The target is a HIT family protein from Bacilli.

Target sequence: MACIFCQPQPYVLENELAAAFYDLHPVSPGHLLIIPKAHYATYFDVPETTRTAMLTLLDQAKVMLDEARHPDGYNIGINVDAAAGQTVMHCHIHLIPRYHGDVPNPAGGIRKMLPHEAQ

Starting minibinder sequence: GENESEEMAALRKDAELLRENLKDMGAILARKAKNGKPVSPETLEAFGEWQEYHQEMLEELAQ

Structure prediction before any mutation:
Amino acid sequence: MACIFCQPQPYVLENELAAAFYDLHPVSPGHLLIIPKAHYATYFDVPETTRTAMLTLLDQAKVMLDEARHPDGYNIGINVDAAAGQTVMHCHIHLIPRYHGDVPNPAGGIRKMLPHEAQ
Amino acid sequence: GENESEEMAALRKDAELLRENLKDMGAILARKAKNGKPVSPETLEAFGEWQEYHQEMLEELAQ
């Protein structure tokens, strides 16, 4: 079975080595993924030239999303391996637009992925 | 529903968010076509498959 991100996706942006498309399971309006076109399981497997292509596309995606949705901010992140929640083993950067009021207390951002309170 | 399960509430939110992404995606693809920029047949087919997936979510919510 081929990798699902190796199969065609509805790309909204691409360059030679990278492509971007909206997340099929978004957490916010405009939630976008940026991937290498070639298959690499994790970010640390991705060659430098391909990482550069992905970051170039990330900058272009931010401009596109600013125009389309006018977000108040962004989270940018990569899940690496199952322990960090990666479920598709093809490297993908999450670009998640944020809007004032989308959660009651947004402070801390990425730090909140691990809860600090007792169960 | 007023007292829907956490699973159904999550599905409803997922469907709403996907609808917003499909709307934006559709607008971008249409703009590319209007401006003479190539949009591959594979991209158009994949977009259609995502619209079908979204319709399936809506059907599940209607059950």
């Amino acid at each position: 079975m081929a990798c699902i991100f190796c199969q065609p996706q509805p790309y909204v942006l691409e360059n030679e080595l990278a492509a971007a498309f909206y997340d099929l399971h978004p957490v916010s309006p405009g939630h976008l993924l940026i991937i290498p076109k070639a298959h690499y399981a994790t970010y640390f497997d991705v060659p430098e030239t391909t990482r550069t292509a992905m970051l170039t596309l990330l900058d272009q995606a931010k401009v596109m999303l600013d125009e389309a949705r006018h977000p108040d901010g962004y989270n940018i992140g990569i899940n690496v391996d199952a322990a960090a929640g990666q479920t598709v083993m093809h490297c993908h950067i999450h670009l998640i637009p944020r809007y004032h009021g989308d959660v009651p207390n947004p402070a801390g951002g990425i730090r909140k992925m691990l809860p600090h309170e007792a169960q | 529903g007023e007292n829907e399960s956490e699973e159904m509430a999550a599905l409803r939110k997922d469907a709403e968010l996907l609808r917003e992404n499909l709307k934006d995606m559709g607008a971008i693809l249409a703009r590319k076509a209007k401006n003479g920029k190539p949009v591959s047949p594979e991209t158009l087919e994949a977009f259609g498959e995502w619209q079908e997936y979204h319709q399936e979510m809506l059907e599940e919510l209607a059950q």

All structures and effects on binding described here are computed predictions, not laboratory measurements.

## Positions 24 and 42

When the binder's Asp24 is changed to Glu and Glu42 to Val, contact with the target should weaken. Glu24 keeps the salt bridge to target Arg69 and adds a hydrogen bond to target Tyr22, while Val42 still meets target Pro8. However, binder Glu20 and Asn21 each lose a hydrogen bond, suggesting that the longer acid unsettles its neighbors on the first helix. The starting design remains the current lead.

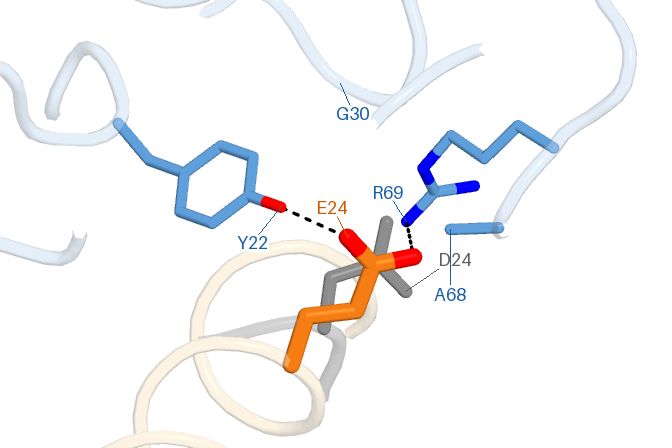
Asp24 (gray) to Glu (orange), with target Tyr22, Gly30, Ala68 and Arg69 in blue. The close-ups each come from a single predicted structure, whose polar contacts are dashed; some don't hold up in repeat predictions, and the text doesn't count them.

## Positions 17 and 24

Leu17 to Tyr with Asp24 to Gln is likely a major setback. In the current lead, Leu17 rests on the target loop from Pro26 to Pro29, and Asp24 pairs with target Arg69. Neutral glutamine cannot form that salt bridge, but the mutant cannot be placed reliably on the target, so the cause is uncertain.

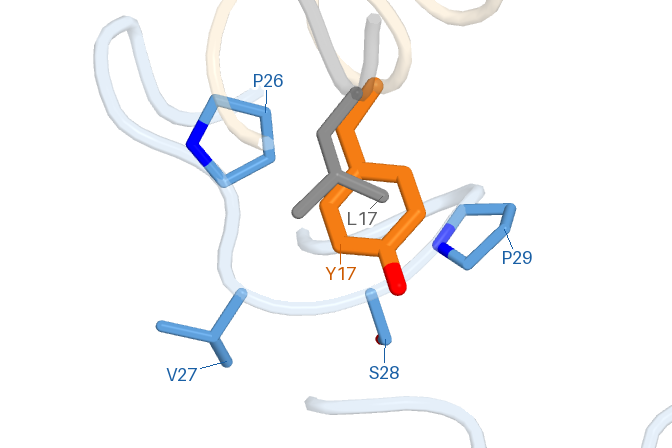
Leu17 to Tyr beside target Pro26, Val27, Ser28 and Pro29.

## Positions 50 and 60

Binding after Trp50 to Tyr and Glu60 to Arg is predicted to be stronger. On the binder's second helix, tryptophan spreads over target Pro10 and Phe21 through Leu24. Tyrosine covers only Pro10 and Leu24, but adds hydrogen bonds to target Gln9 and the Tyr22 backbone. Position 60 makes no lasting contact either way, so these bonds are a plausible, though unproven, cause. This mutant becomes the current lead.

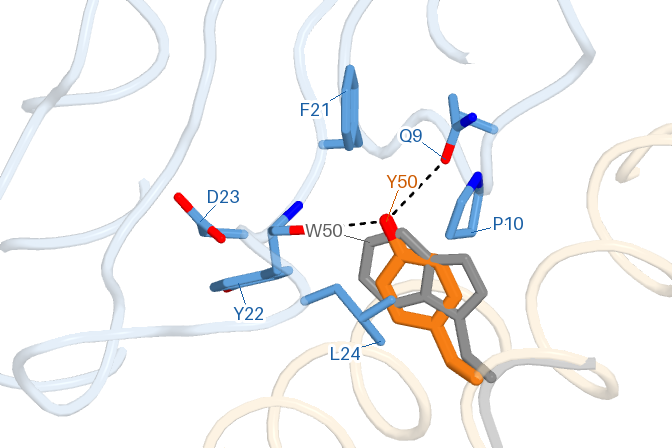
Trp50 to Tyr among target Gln9, Pro10, Tyr22 and Leu24.

## Positions 23 and 53

Lys23 to Ile with Tyr53 to Glu weakens predicted binding to the target. Isoleucine removes a positive charge near target Arg69, which ought to ease repulsion. Yet Tyr53 lies against target Leu24 and His25, and glutamate reaches only Leu24. Losing the ring may outweigh any electrostatic relief.

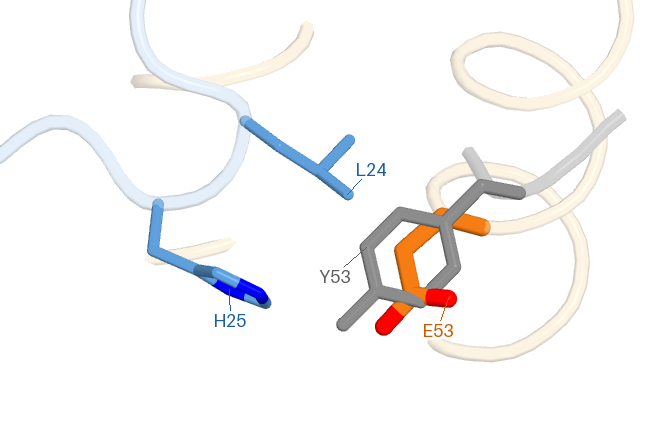
Tyr53 to Glu next to target Leu24 and His25.

## Positions 17 and 50

Leu17 to Thr with Tyr50 to Val is a predicted loss for binding. Thr17 no longer reaches target Val27. Val50 touches only target Leu24, giving up Pro10 and both hydrogen bonds. Both replacements are smaller and branch close to the backbone, so they probably leave the surface less well covered.

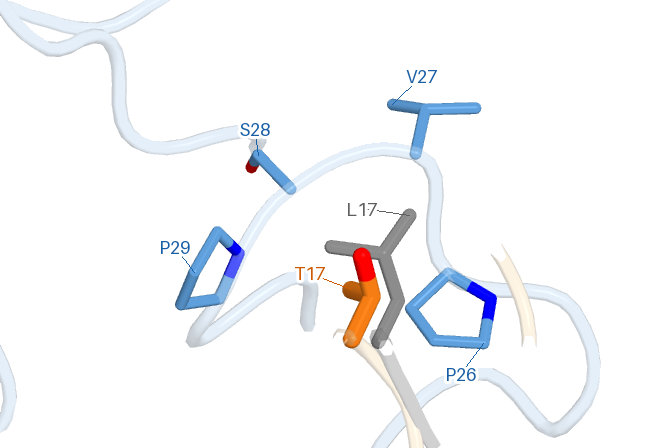
Leu17 to Thr at the target loop from Pro26 to Pro29.

## Positions 20 and 50

Think of Glu20 to Pro with Tyr50 to His as a downgrade to predicted binding. Proline forfeits a salt bridge to target Arg69 and may distort the first helix. His50 preserves most of tyrosine's contacts, but not the hydrogen bond to the target's Tyr22 backbone. Either mutation could be responsible.

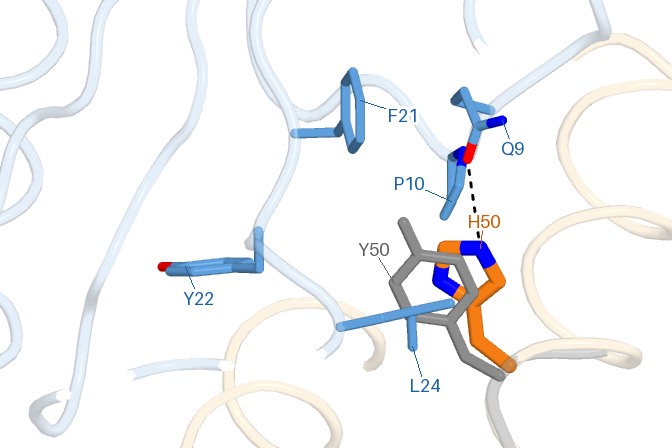
Tyr50 to His with target Gln9, Pro10, Tyr22 and Leu24.

## Positions 50 and 53

When Tyr50 is returned to Trp and Tyr53 is changed to Glu, contact with the target should weaken. Tryptophan regains its broad footprint at the price of two hydrogen bonds, while Glu53 leaves target His25 and only grazes Leu24. Glu53 has now fared poorly with two different partners, which hints that the ring at this position matters.

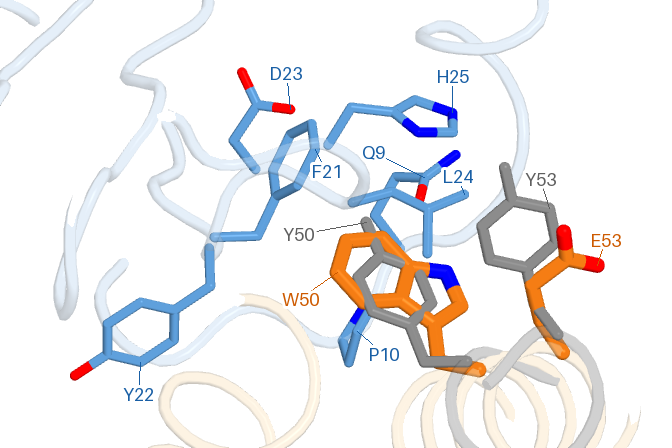
Tyr50 to Trp and Tyr53 to Glu, with target Gln9, Pro10 and Phe21 through His25.

## Positions 50 and 58

Tyr50 to Phe with Leu58 to Met is likely an improvement. Phenylalanine loses both hydrogen bonds but stays against target Pro10 and Leu24, so those bonds appear dispensable. A hydroxyl must shed water to enter an interface, and here it may barely repay that cost. Position 58 has no persistent target contact, although an indirect contribution is possible. Both mutations join the current lead.

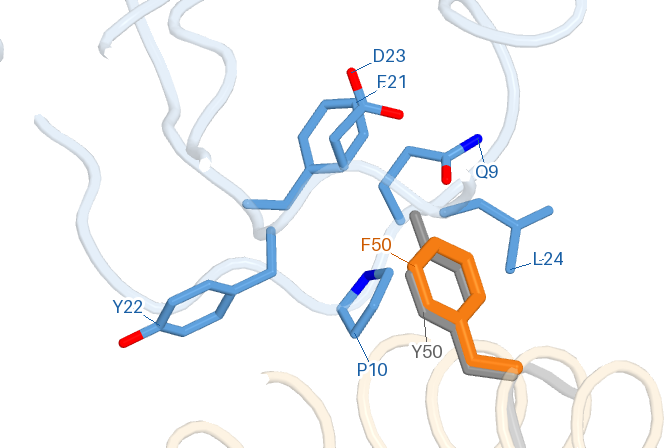
Tyr50 to Phe among target Gln9, Pro10, Tyr22 and Leu24.

## Positions 17 and 23

Binding after Leu17 to Pro and Lys23 to Arg is expected to be much weaker. Pro17 loses target Val27, and Arg23 finds no stable partner. Nearby, binder Glu20 loses its backbone hydrogen bond to target Arg69, and binder Asp24 parts from target Tyr22. Proline lacks the amide hydrogen that a helix relies on, so a distorted first helix could explain these wider changes.

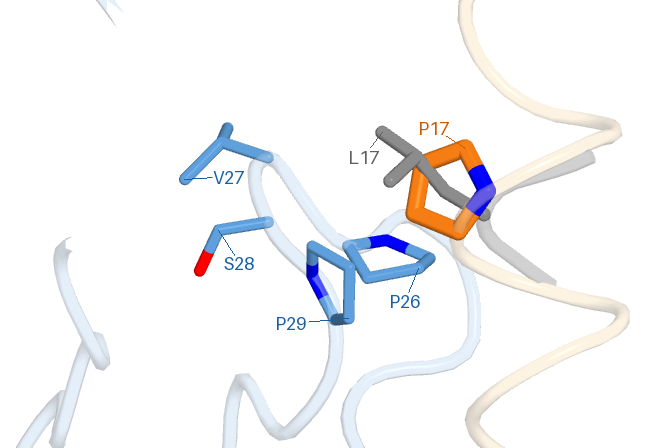
Leu17 to Pro beside target Pro26 through Pro29.

## Positions 25 and 50

Met25 to Phe with Phe50 to Lys sharply weakens computed binding. Phe25 adds target Tyr11 and Val12 to methionine's contacts with Pro10 and Tyr22. Lys50 retains target Pro10 and Leu24 and bonds to Gln9. The contacts alone do not explain the decline; crowding at position 25 or a partly buried charge at position 50 might.

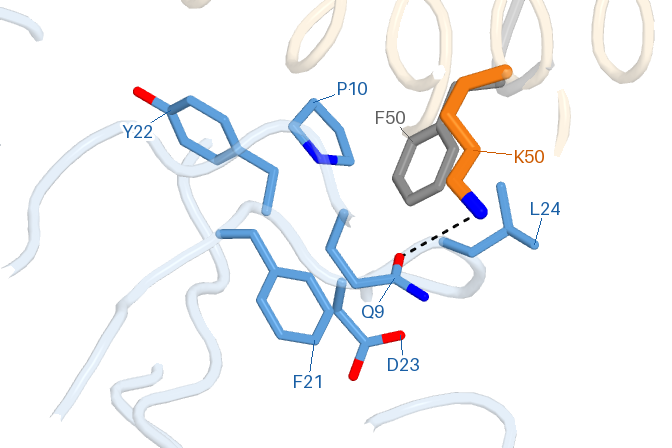
Phe50 to Lys with target Gln9, Pro10 and Phe21 through Leu24.

## Positions 20 and 29

Glu20 to Gln with Leu29 to Tyr is a predicted gain for binding. Gln20 trades the salt bridge to target Arg69 for a hydrogen bond and also meets target Pro29. Whereas Leu29 merely brushes target Tyr11, Tyr29 lies on target Pro10 and Val12 and hydrogen-bonds to the backbone of Pro10 and Tyr11. Together these additions seem to outweigh contacts lost by binder Asp24, Ile28 and Lys32. The current lead takes both mutations.

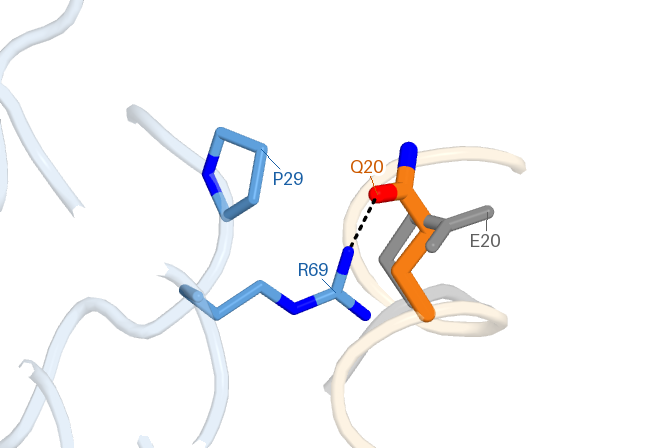
Glu20 to Gln with target Pro29 and Arg69.

## Positions 43 and 50

Think of Thr43 to Leu with Phe50 to Ile as an expected downgrade to binding. Both original residues touch target Pro10, and neither replacement does: Leu43 meets target Tyr11 instead, and Ile50 keeps only target Leu24. Hydrophobic character apparently cannot substitute for a shape that covers the proline.

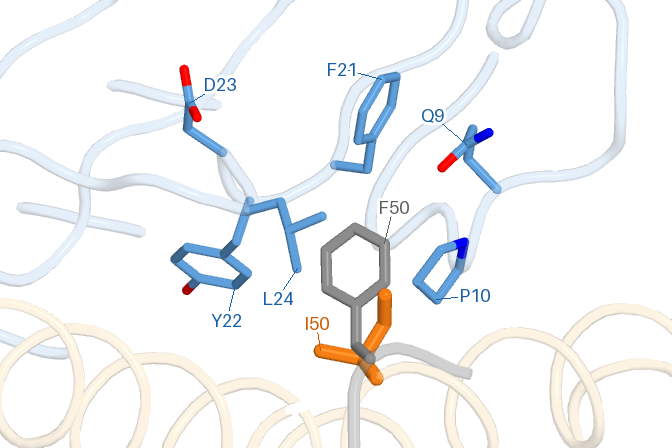
Phe50 to Ile with target Gln9, Pro10, Tyr22 and Leu24.

## Positions 21 and 53

When Asn21 is changed to Val and Tyr53 to Met, contact with the target should weaken greatly. Valine still touches target Tyr22 but has no side-chain amide to bond with the target's Gly30 backbone. Met53 loses target His25. Binder Leu17 and Gln20 also shed contacts, suggesting that Asn21 helps seat the first helix, although the two mutations' effects cannot be separated.

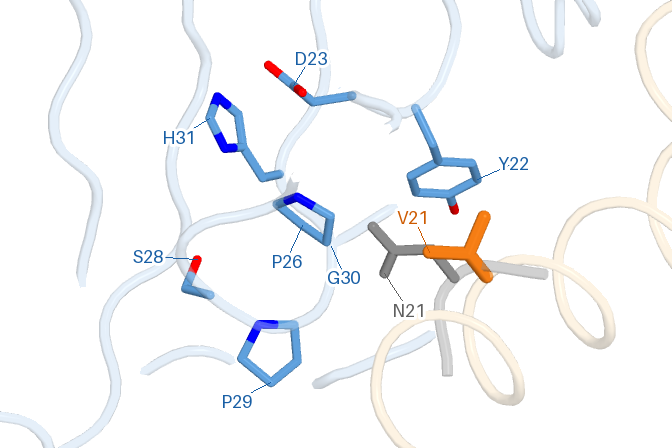
Asn21 to Val amid target Tyr22, Asp23, Gly30 and His31.

## Positions 28 and 29

Ile28 to Tyr with Tyr29 to Val is likely a setback. Tyr28 gains a hydrogen bond to the target's Val12 backbone but abandons Met64, and Val29 falls out of regular contact. Even with extra hydrogen bonds from binder Asn21, a tyrosine one position earlier does not appear to replace Tyr29.

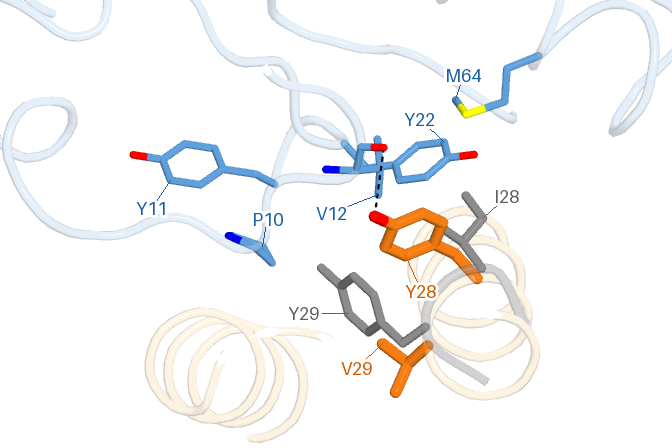
Ile28 to Tyr and Tyr29 to Val, with target Pro10, Tyr11, Val12 and Met64.

## Positions 24 and 47

Binding after Asp24 to Lys and Phe47 to Asn is predicted to be far weaker. Lysine puts a positive charge where aspartate pairs with target Arg69. Phe47 only skims target Pro10, but may support the binder's own fold. Both explanations are tentative because this mutant has no dependable bound structure.

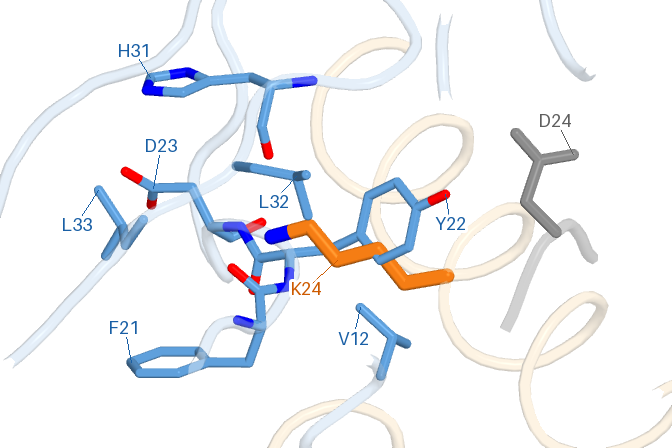
Asp24 to Lys, overlaid on the current lead's pose, with target Val12, Tyr22, His31 and Leu33.

## Positions 17 and 50 again

Leu17 to Tyr with Phe50 to Val weakens modelled binding to the target. Tyr17 keeps leucine's contacts along the target loop, whereas Val50 again loses target Pro10. That loss is a plausible cause, despite a new hydrogen bond from binder Tyr53 to target His25, but a cost from the bulkier Tyr17 cannot be excluded.

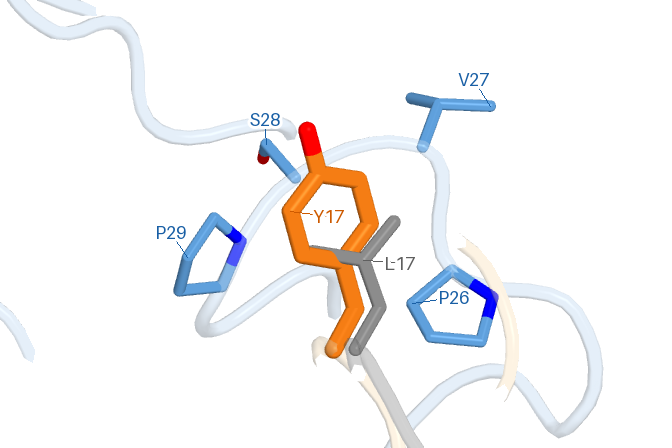
Leu17 to Tyr at target Pro26, Val27, Ser28 and Pro29.

## What the target favors

The best design carries Glu20 to Gln, Leu29 to Tyr, Trp50 to Phe, Leu58 to Met and Glu60 to Arg. Its interface is confidently modelled, and it is predicted to bind far better than the starting design.

Final sequence: GENESEEMAALRKDAELLRQNLKDMGAIYARKAKNGKPVSPETLEAFGEFQEYHQEMMERLAQ

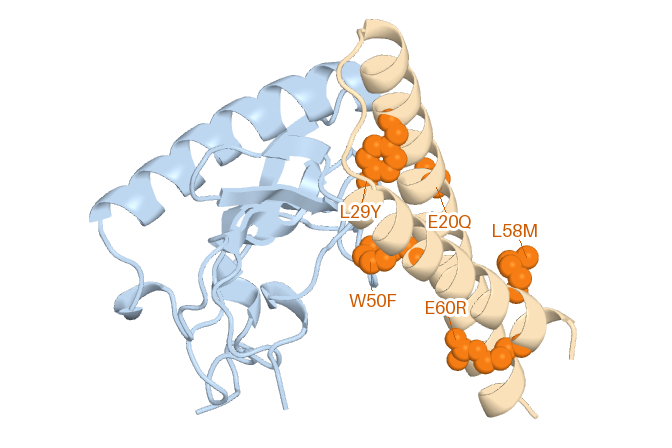
The final complex, with the target pale blue, the binder pale orange and the side chains that differ from the start as orange spheres.

Because every mutant pairs two mutations, preferences at single positions are inferences. On the binder's first helix, the predictions favor leucine at 17 against the target's Pro26 to Pro29 loop, and asparagine at 21 to bond with the target's Gly30 backbone. Target Arg69 is best served by an acid at 24, while a neutral amide suffices at 20. Nonpolar Met25 and Ile28, together with a tyrosine at 29 that can reach the target backbone, cover the target surface around Pro10, Val12, Tyr22 and Met64.

On the second helix, the predictions favor phenylalanine at 50, spanning target Pro10 and Leu24, and tyrosine at 53, against target Leu24 and His25. They argue against proline in the first helix, loss of the acid at 24 or the amide at 21, branched aliphatic or charged side chains at 50, and removal of the rings at 29 and 53.